# A nanobody against a bacterial VOC family protein

The target, a bacterial VOC family protein or possibly one domain of it: MGDAIGTVGAVVINVADYEAEKAFWGAFLGTGILREFPGICWFEPQHEGGVCVALQQSDAPGDTGGRVHLDTGVADIAEARARIEELGGSHVEDHEIMGFRWAIMADPEGNRFCIASGEG

The starting binder, a 121-residue nanobody: EVQLVESGGGLVQPGGSLRLSCAASGSTISDYFNAWYRQAPGKGRELVAGIGRRGSTDYADSVKGRFTISRDNAKNTLYLQMNSLRPEDTAVYYCAFGFYKFGGGVEFAYWGQGTLVTVSS

Predicted complex (target, then binder):
């Protein structure tokens, strides 16, 4: 068993009707809102140390970024990317602002997920 | 109703110092990426300094070593300490608060009214 490349922090669901979906997931999860901005929220994890469910409003959920994706934290973007590619994943794009770095990756089947480092 | 109000601008000689403040209401400052932007006459708006939610900072190359961004969470206030000011630092300075959207990057959705800094001998 080797070191993990990353840790899942959130499961992000892209939604068209943000308020209706927020009401649904709030009721299903039974938790409050950890953090919210216009068109995006994170629910409190159900357990200490658990992952957050997050909702993000999108005009076209299910397009290129997929309807559901994992948001993960890694220690170093370049190192994580190299290890992901060794496992058969691929790189989609890089982003950076103010020391917060993230990249969009894909698994071998093309399912996209985020890796983030720094502020994350 | 997030509101940002800048203060501390003014006229200063080259080599002088100013401290800008941005008082926030309707939000908790540390929930956001916080930034100072500036706009010189006839030019576009440029990022000067930023501070992330966990406190990491970054600066435009033109101001590194001279400007320091900081925040006081108890006062819900963002600061920009500007030292060794130069005429090219003359601009209207704006504070801005942003948040990350997955796949969309950081969106700076909230802006102050700006405060004028004039560096002139």
């Amino acid at each position: 068993m080797g070191d993990a490349i990353g840790t899942v922090g959130a499961v992000v669901i892209n939604v068209a009707d943000y308020e209706a979906e927020k009401a649904f997931w709030g009721a299903f999860l039974g938790t409050g809102i950890l953090r919210e901005f216009p068109g995006i929220c994170w629910f409190e994890p159900q357990h200490e140390g658990g992952v957050c469910v997050a909702l993000q409003q999108s005009d076209a959920p299910g397009d290129t970024g997929g309807r559901v994706h994992l948001d993960t934290g890694v220690a170093d973007i370049a190192e994580a990317r190299a290890r992901i590619e060794e496992l058969g994943g691929s790189h989609v794009e890089d982003h950076e602002i103010m020391g917060f770095r993230w990249a969009i990756m894909a698994d071998p089947e093309g399912n996209r997920f985020c890796i983030a480092s720094g502020e994350g | 109703e997030v509101q940002l109000v800048e203060s501390g601008g003014g006229l200063v000689q080259p080599g002088g110092s100013l401290r800008l403040s941005c008082a926030a209401s309707g939000s908790t400052i540390s929930d956001y990426f916080n930034a100072w932007y500036r706009q010189a006459p006839g030019k576009g708006r440029e990022l000067v300094a930023g501070i992330g939610r966990r406190g990491s900072t970054d600066y435009a190359d033109s101001v590194k070593g001279r400007f320091t961004i900081s925040r006081d969470n108890a006062k819900n206030t963002l600061y920009l300490q500007m030292n060794s000011l130069r005429p090219e630092d003359t601009a209207v300075y704006y504070c801005a608060f942003g948040f990350y959207k997955f796949g969309g990057g950081v969106e700076f959705a909230y802006w102050g009214q700006g405060t004028l800094v004039t560096v002139s001998s």

Residues are numbered consecutively along each chain, not by an antibody convention. All structures and binding outcomes here are computed predictions, and none is measured in an assay.

The site on the target combines β-strands with neighbouring loops. It presents a nonpolar patch around I97, M98, F100 and W102, with H95 nearby, a second patch around F37 and I40, and a C-terminal tail containing E119.

In the starting design, the nanobody's CDR1 sets Y32 against target F37 and F33 against target M98 and F100. CDR2 hydrogen-bonds to target E119 through its backbone. From CDR3, Y100 lies against target F100 and W102, while F102 reaches target W42, Q56 and H69. Each mutant is compared with the baseline, the best design up to that point.

## F33L, S56R and G104S

The bottom line on F33L, S56R and G104S together is a large improvement in predicted binding. This mutant becomes the baseline.

In CDR2, serine 56 offers only a backbone hydrogen bond to target E119. Arginine keeps that bond, adds one to the backbone of target G99, and lays its long side chain against target G99, F100 and E119. In CDR1, the smaller L33 stays on target F100 but gives up M98. In CDR3, S104 grazes target H95, where glycine has no lasting contact.

Elsewhere, binder D31 meets target R35, and binder R53 and R54 make new hydrogen bonds to the backbone of the tail, while binder Y100 leaves target F100. Arginine's ability to bridge the nonpolar patch and the tail is a plausible source of the gain, but the three mutations cannot be separated.

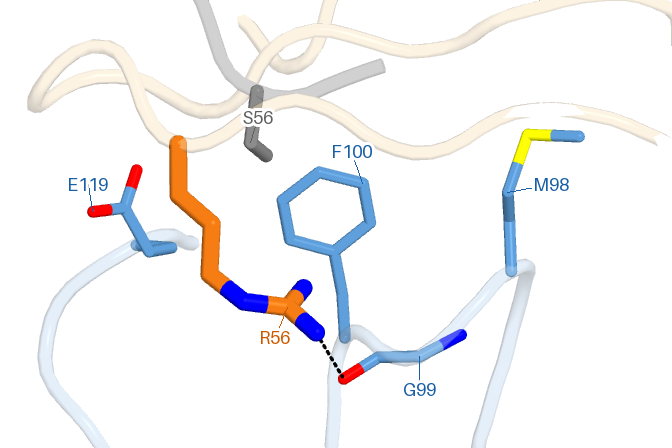
S56R beside target M98, G99, F100 and E119, with the old side chain in gray, the new one in orange and target residues in blue. Throughout, dashed lines are the polar contacts of just the one model drawn; only those that persist from model to model count as bonds in the text.

## R56M and Y100S

Against the baseline, R56M with Y100S likely loses on binding by a wide margin.

In the baseline, binder Y100 stacks against target H95 and W102 and hydrogen-bonds to H95. Serine has no ring and much less reach. Methionine keeps some of the length of R56 but cannot donate its side-chain hydrogen bond to target G99. The model finds no reliable placement for this mutant, so either loss, or both, may be responsible.

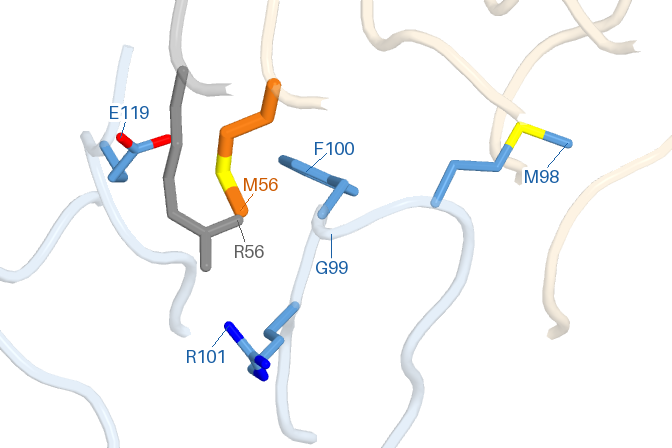
R56M with target M98, G99, F100, R101 and E119.

## R53A and Y100M

Adding R53A and Y100M to the binder should make binding much weaker.

R53 in CDR2 rests on target E119 and G120 and shares a backbone hydrogen bond with E119, although it sits near the like charge of target R35. Alanine would relieve that repulsion but sacrifice most of the packing. Methionine at 100 lacks both the ring and the hydroxyl that tyrosine presents to target H95. The predicted complex is too uncertain to apportion the damage.

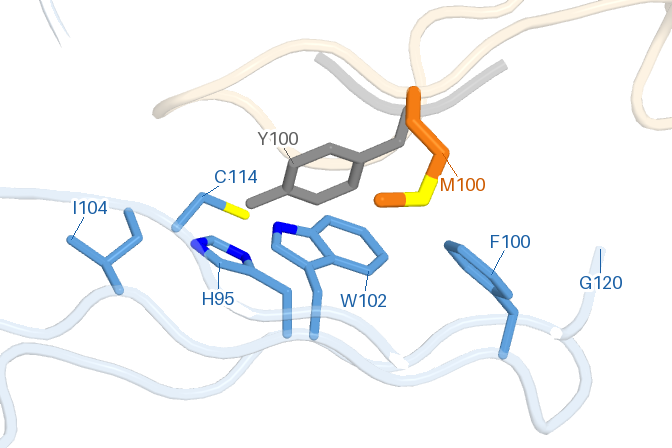
Y100M among target H95, F100, W102, I104, C114 and G120.

## L33P

The model indicates that L33P greatly weakens the interface with the target.

Binder L33 lies against the ring of target F100, and with proline there no dependable binding mode emerges. Proline is also nonpolar, but it is shorter, lacks an amide hydrogen and restricts the backbone. It may both withdraw the contact and distort the end of CDR1.

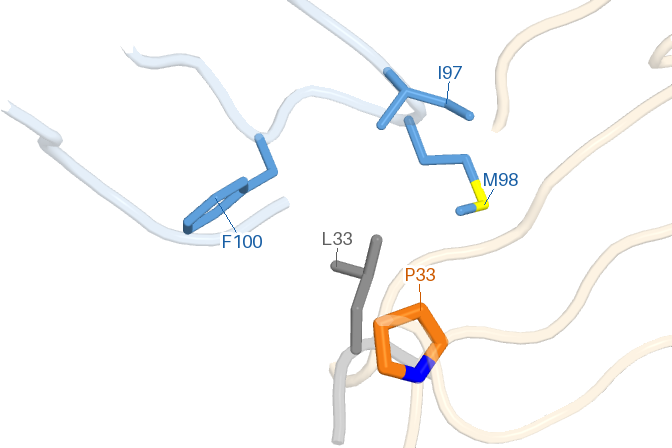
L33P next to target I97, M98 and F100.

## S104D

For S104D, the computed result is far poorer binding.

Binder S104 only brushes target H95, yet aspartate leaves the model unable to place the nanobody with confidence. So slight a contact does not explain the loss. A negative charge may be unwelcome near a site that includes target D71 and E93, or it may alter the shape of CDR3.

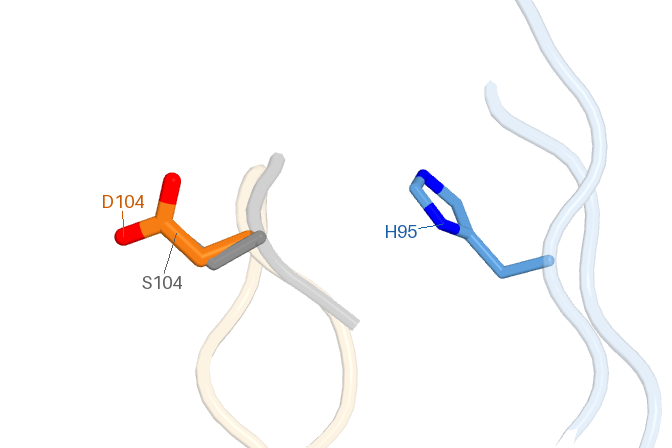
S104D near target H95.

## L33P and R56A

Set against the baseline, L33P with R56A is likely to bind far less well.

Both original side chains touch target F100, and alanine also removes arginine's hydrogen bond to the backbone of target G99. No credible arrangement of the complex results. Since L33P is already very damaging alone, this mutant says little about R56A.

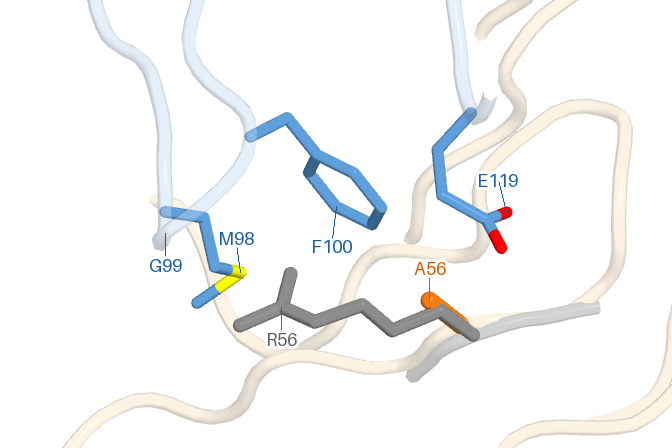
R56A, with the mutant laid onto the baseline's pose, beside target M98, G99, F100 and E119.

## D31S and Y32F

Introducing D31S and Y32F is expected to loosen binding greatly.

These CDR1 neighbours face one target strand, D31 against R35 and Y32 against F37. Serine removes a negative charge beside the arginine, and phenylalanine keeps the ring but drops the hydroxyl. The mutant has no well-defined position on the target, which suggests that at least one of these polar groups matters.

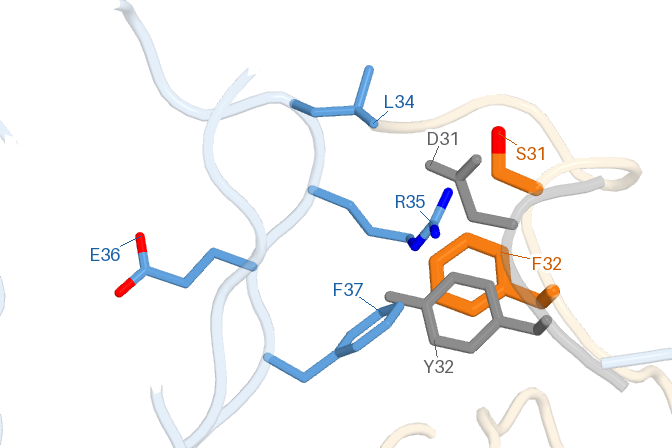
Y32F and D31S along target L34, R35, E36 and F37.

## G55Y

According to the model, G55Y severely weakens the interface.

Binder G55 lies in the CDR2 turn, where its backbone hydrogen-bonds to target E119. Glycine can adopt backbone angles that are costly for other residues, so tyrosine may reshape the turn or simply crowd the tail. Both remain conjecture, as the mutant cannot be placed reliably.

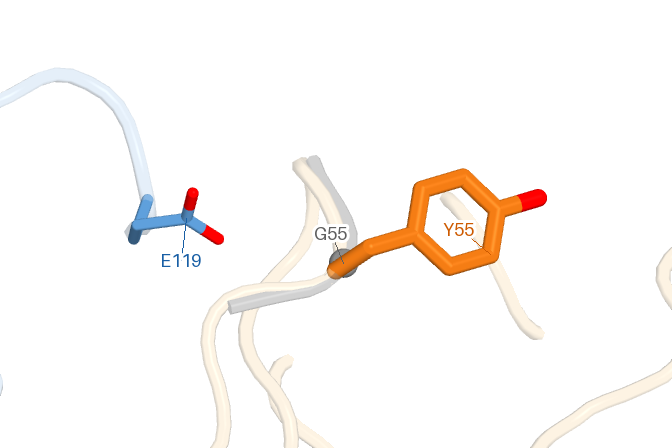
G55Y, with the mutant superimposed on the baseline's pose, near target E119.

## I51Y and Y100W

The verdict on I51Y with Y100W is much poorer predicted binding.

I51 in CDR2 hardly reaches target F100, and a bulkier residue could disturb the nanobody's own packing. Tryptophan at 100 remains aromatic, but is larger than tyrosine and holds its hydrogen-bond donor in a different place, which may not suit target H95 and W102. With no trustworthy complex to inspect, neither mutation can be singled out.

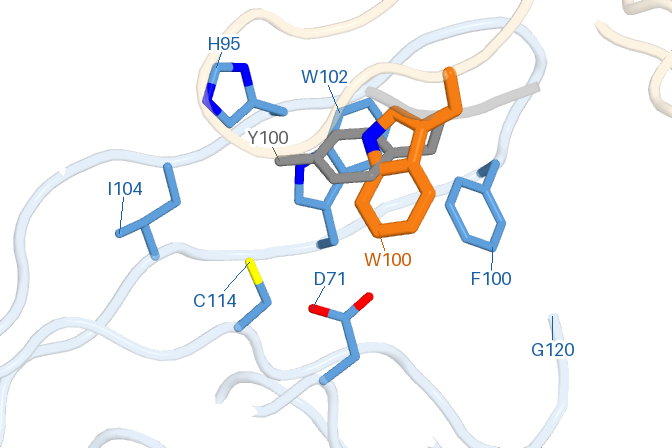
Y100W with target D71, H95, F100, W102, I104, C114 and G120.

## L33R

Compared with the baseline, L33R likely loses heavily on binding.

Arginine puts a charge where leucine meets target F100, and the model no longer settles on a placement. Phenylalanine and leucine are both accommodated at binder position 33, whereas proline and arginine are not. The position appears to need a nonpolar side chain on an unstrained backbone.

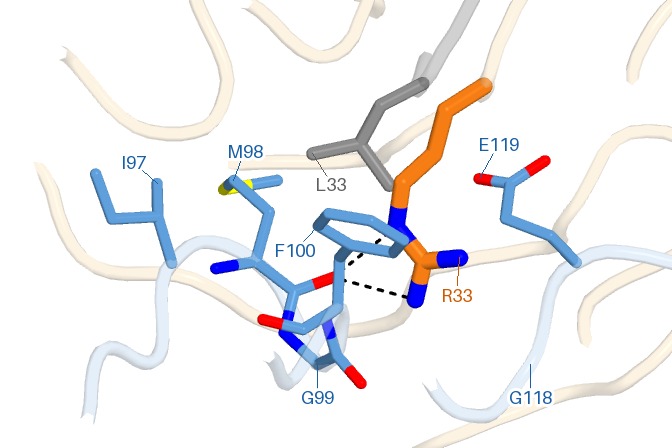
L33R among target I97, M98, G99, F100, G118 and E119.

## Y100F

Y100F on its own should make binding weaker.

The ring still lies against target H95 and W102 and now also touches I104 and C114, but the hydrogen bond to H95 is gone. Nearby, binder F102 picks up target G65, and binder K101 loses target I40. Because only the hydroxyl is removed, this mutant suggests that its hydrogen bond is worth more than the extra nonpolar contact.

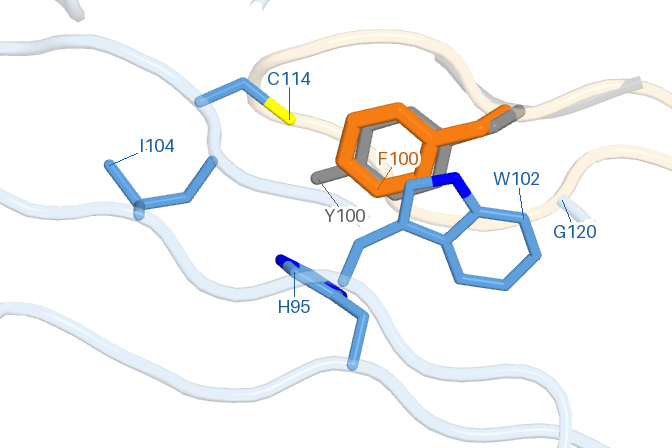
Y100F against target H95, W102, I104, C114 and G120.

## S104K

The model predicts that S104K strengthens the interface with the target. The mutant becomes the new baseline.

Lysine only skims target Q57 and H95, so its direct contacts hardly account for the gain. Small shifts appear elsewhere. Binder Y32 gains a hydrogen bond to the backbone of target E36, binder R54 moves its bond from target G118 to S117, and binder F99 trades target P38 for W42. The contrast with aspartate suggests a longer-range preference for positive charge at this position, although no salt bridge is seen.

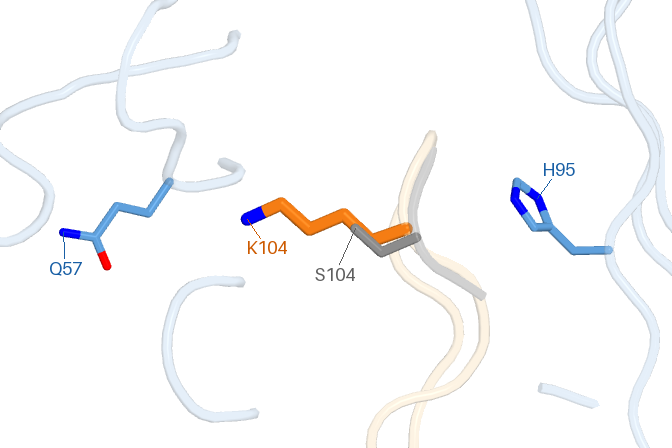
S104K near target Q57 and H95.

## G98S

The net result of G98S is a steep fall in predicted binding.

Binder G98, at the base of CDR3, makes only glancing contact with target F37, so the contacts offer little explanation. The serine mutant has no convincing bound arrangement. Even a small side chain may lack room here, or the loop may depend on glycine's flexibility.

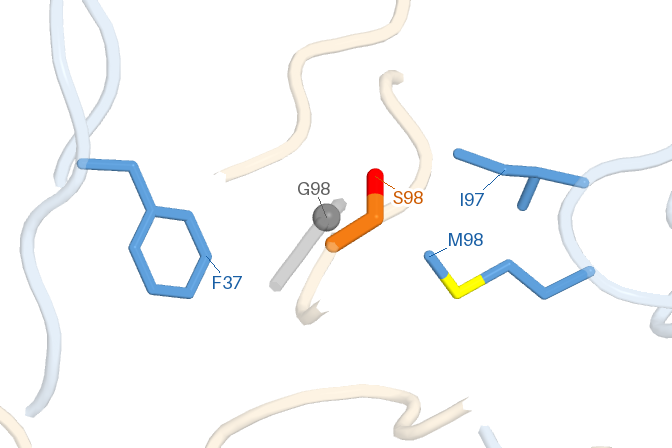
G98S with target F37, I97 and M98.

## G50L and F99S

Against the baseline, G50L with F99S likely wins on binding. Both mutations are carried forward.

In CDR2, G50 scarcely reaches target M98 and F100, whereas leucine packs against both and against I97. In CDR3, serine 99 keeps contact with target F37 but gives up phenylalanine's contacts with I40 and W42. Binder L33 also gains target W102 and G120.

Leucine plausibly fills a gap over the nonpolar patch. Whether F99S helps the binder settle or is merely tolerated cannot be told from the pair.

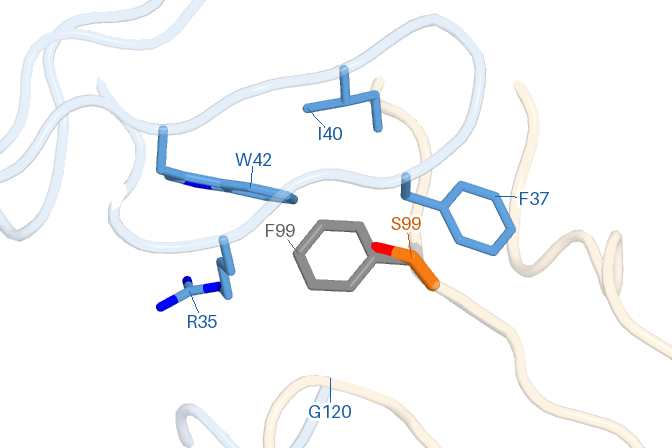
F99S with target R35, F37, I40, W42 and G120.

## R53S, R56E and Y100F

Adding R53S, R56E and Y100F should leave binding far weaker.

Serine would lose much of the packing of binder R53 on target E119 and G120. Glutamate at 56 cannot donate arginine's hydrogen bond to target G99, and it brings a negative charge close to E119. Y100F, already unfavorable in an earlier baseline, again removes the hydroxyl that bonds to target H95. The complex cannot be modelled with confidence, and the share of each mutation is unknown.

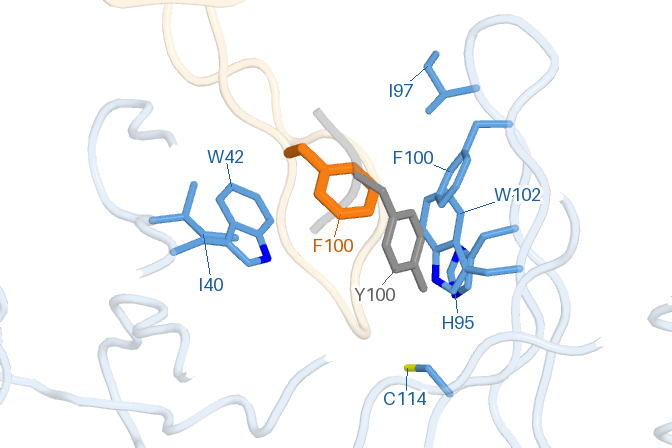
Y100F among target I40, W42, H95, I97, F100, W102 and C114.

## The resulting design

The best design overall is the mutant that introduces G50L and F99S: EVQLVESGGGLVQPGGSLRLSCAASGSTISDYLNAWYRQAPGKGRELVALIGRRGRTDYADSVKGRFTISRDNAKNTLYLQMNSLRPEDTAVYYCAFGSYKFGKGVEFAYWGQGTLVTVSS

It differs from the start by F33L, G50L, S56R, F99S and G104K. Its interface is modelled with confidence, and its predicted binding is far better than that of the starting nanobody.

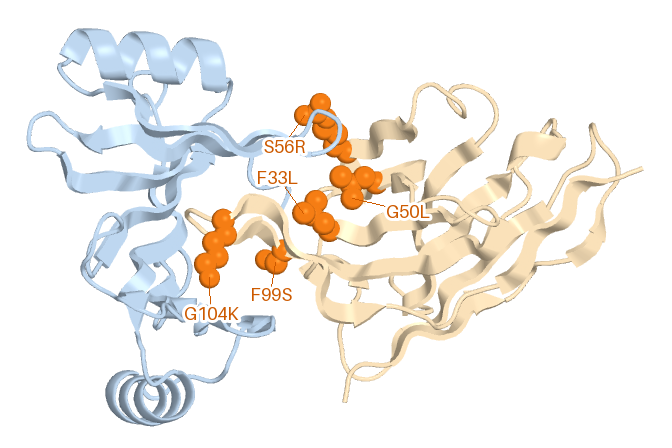
The final complex, with the target in pale blue, the binder in pale orange and the side chains that differ from the start as orange spheres.

## What the target wants from a binder

The predictions favor nonpolar cover for target I97, M98, F100 and W102, supplied by binder L33 and L50 with support from L47 and V106. At binder position 100 they favor tyrosine, whose ring meets target W102 and whose hydroxyl can bond to H95. Binder F102 lies against target H69, I104 and R112 to C114, although no mutant tests it.

Along the target's tail, the favored CDR2 has R53, R54, G55 and R56, combining backbone hydrogen bonds with long, positively charged side chains. Binder D31 and Y32 complement the target strand from R35 to F37. The evidence for these arginines and the CDR1 pair comes only from combined mutations or modelled contacts. At binder position 104, lysine is preferred.

The predictions disfavor proline or arginine at binder position 33, aspartate at 104, loss of the hydroxyl at 100, and the replacements tried for glycines 55 and 98, even though these glycines offer the target no side chain.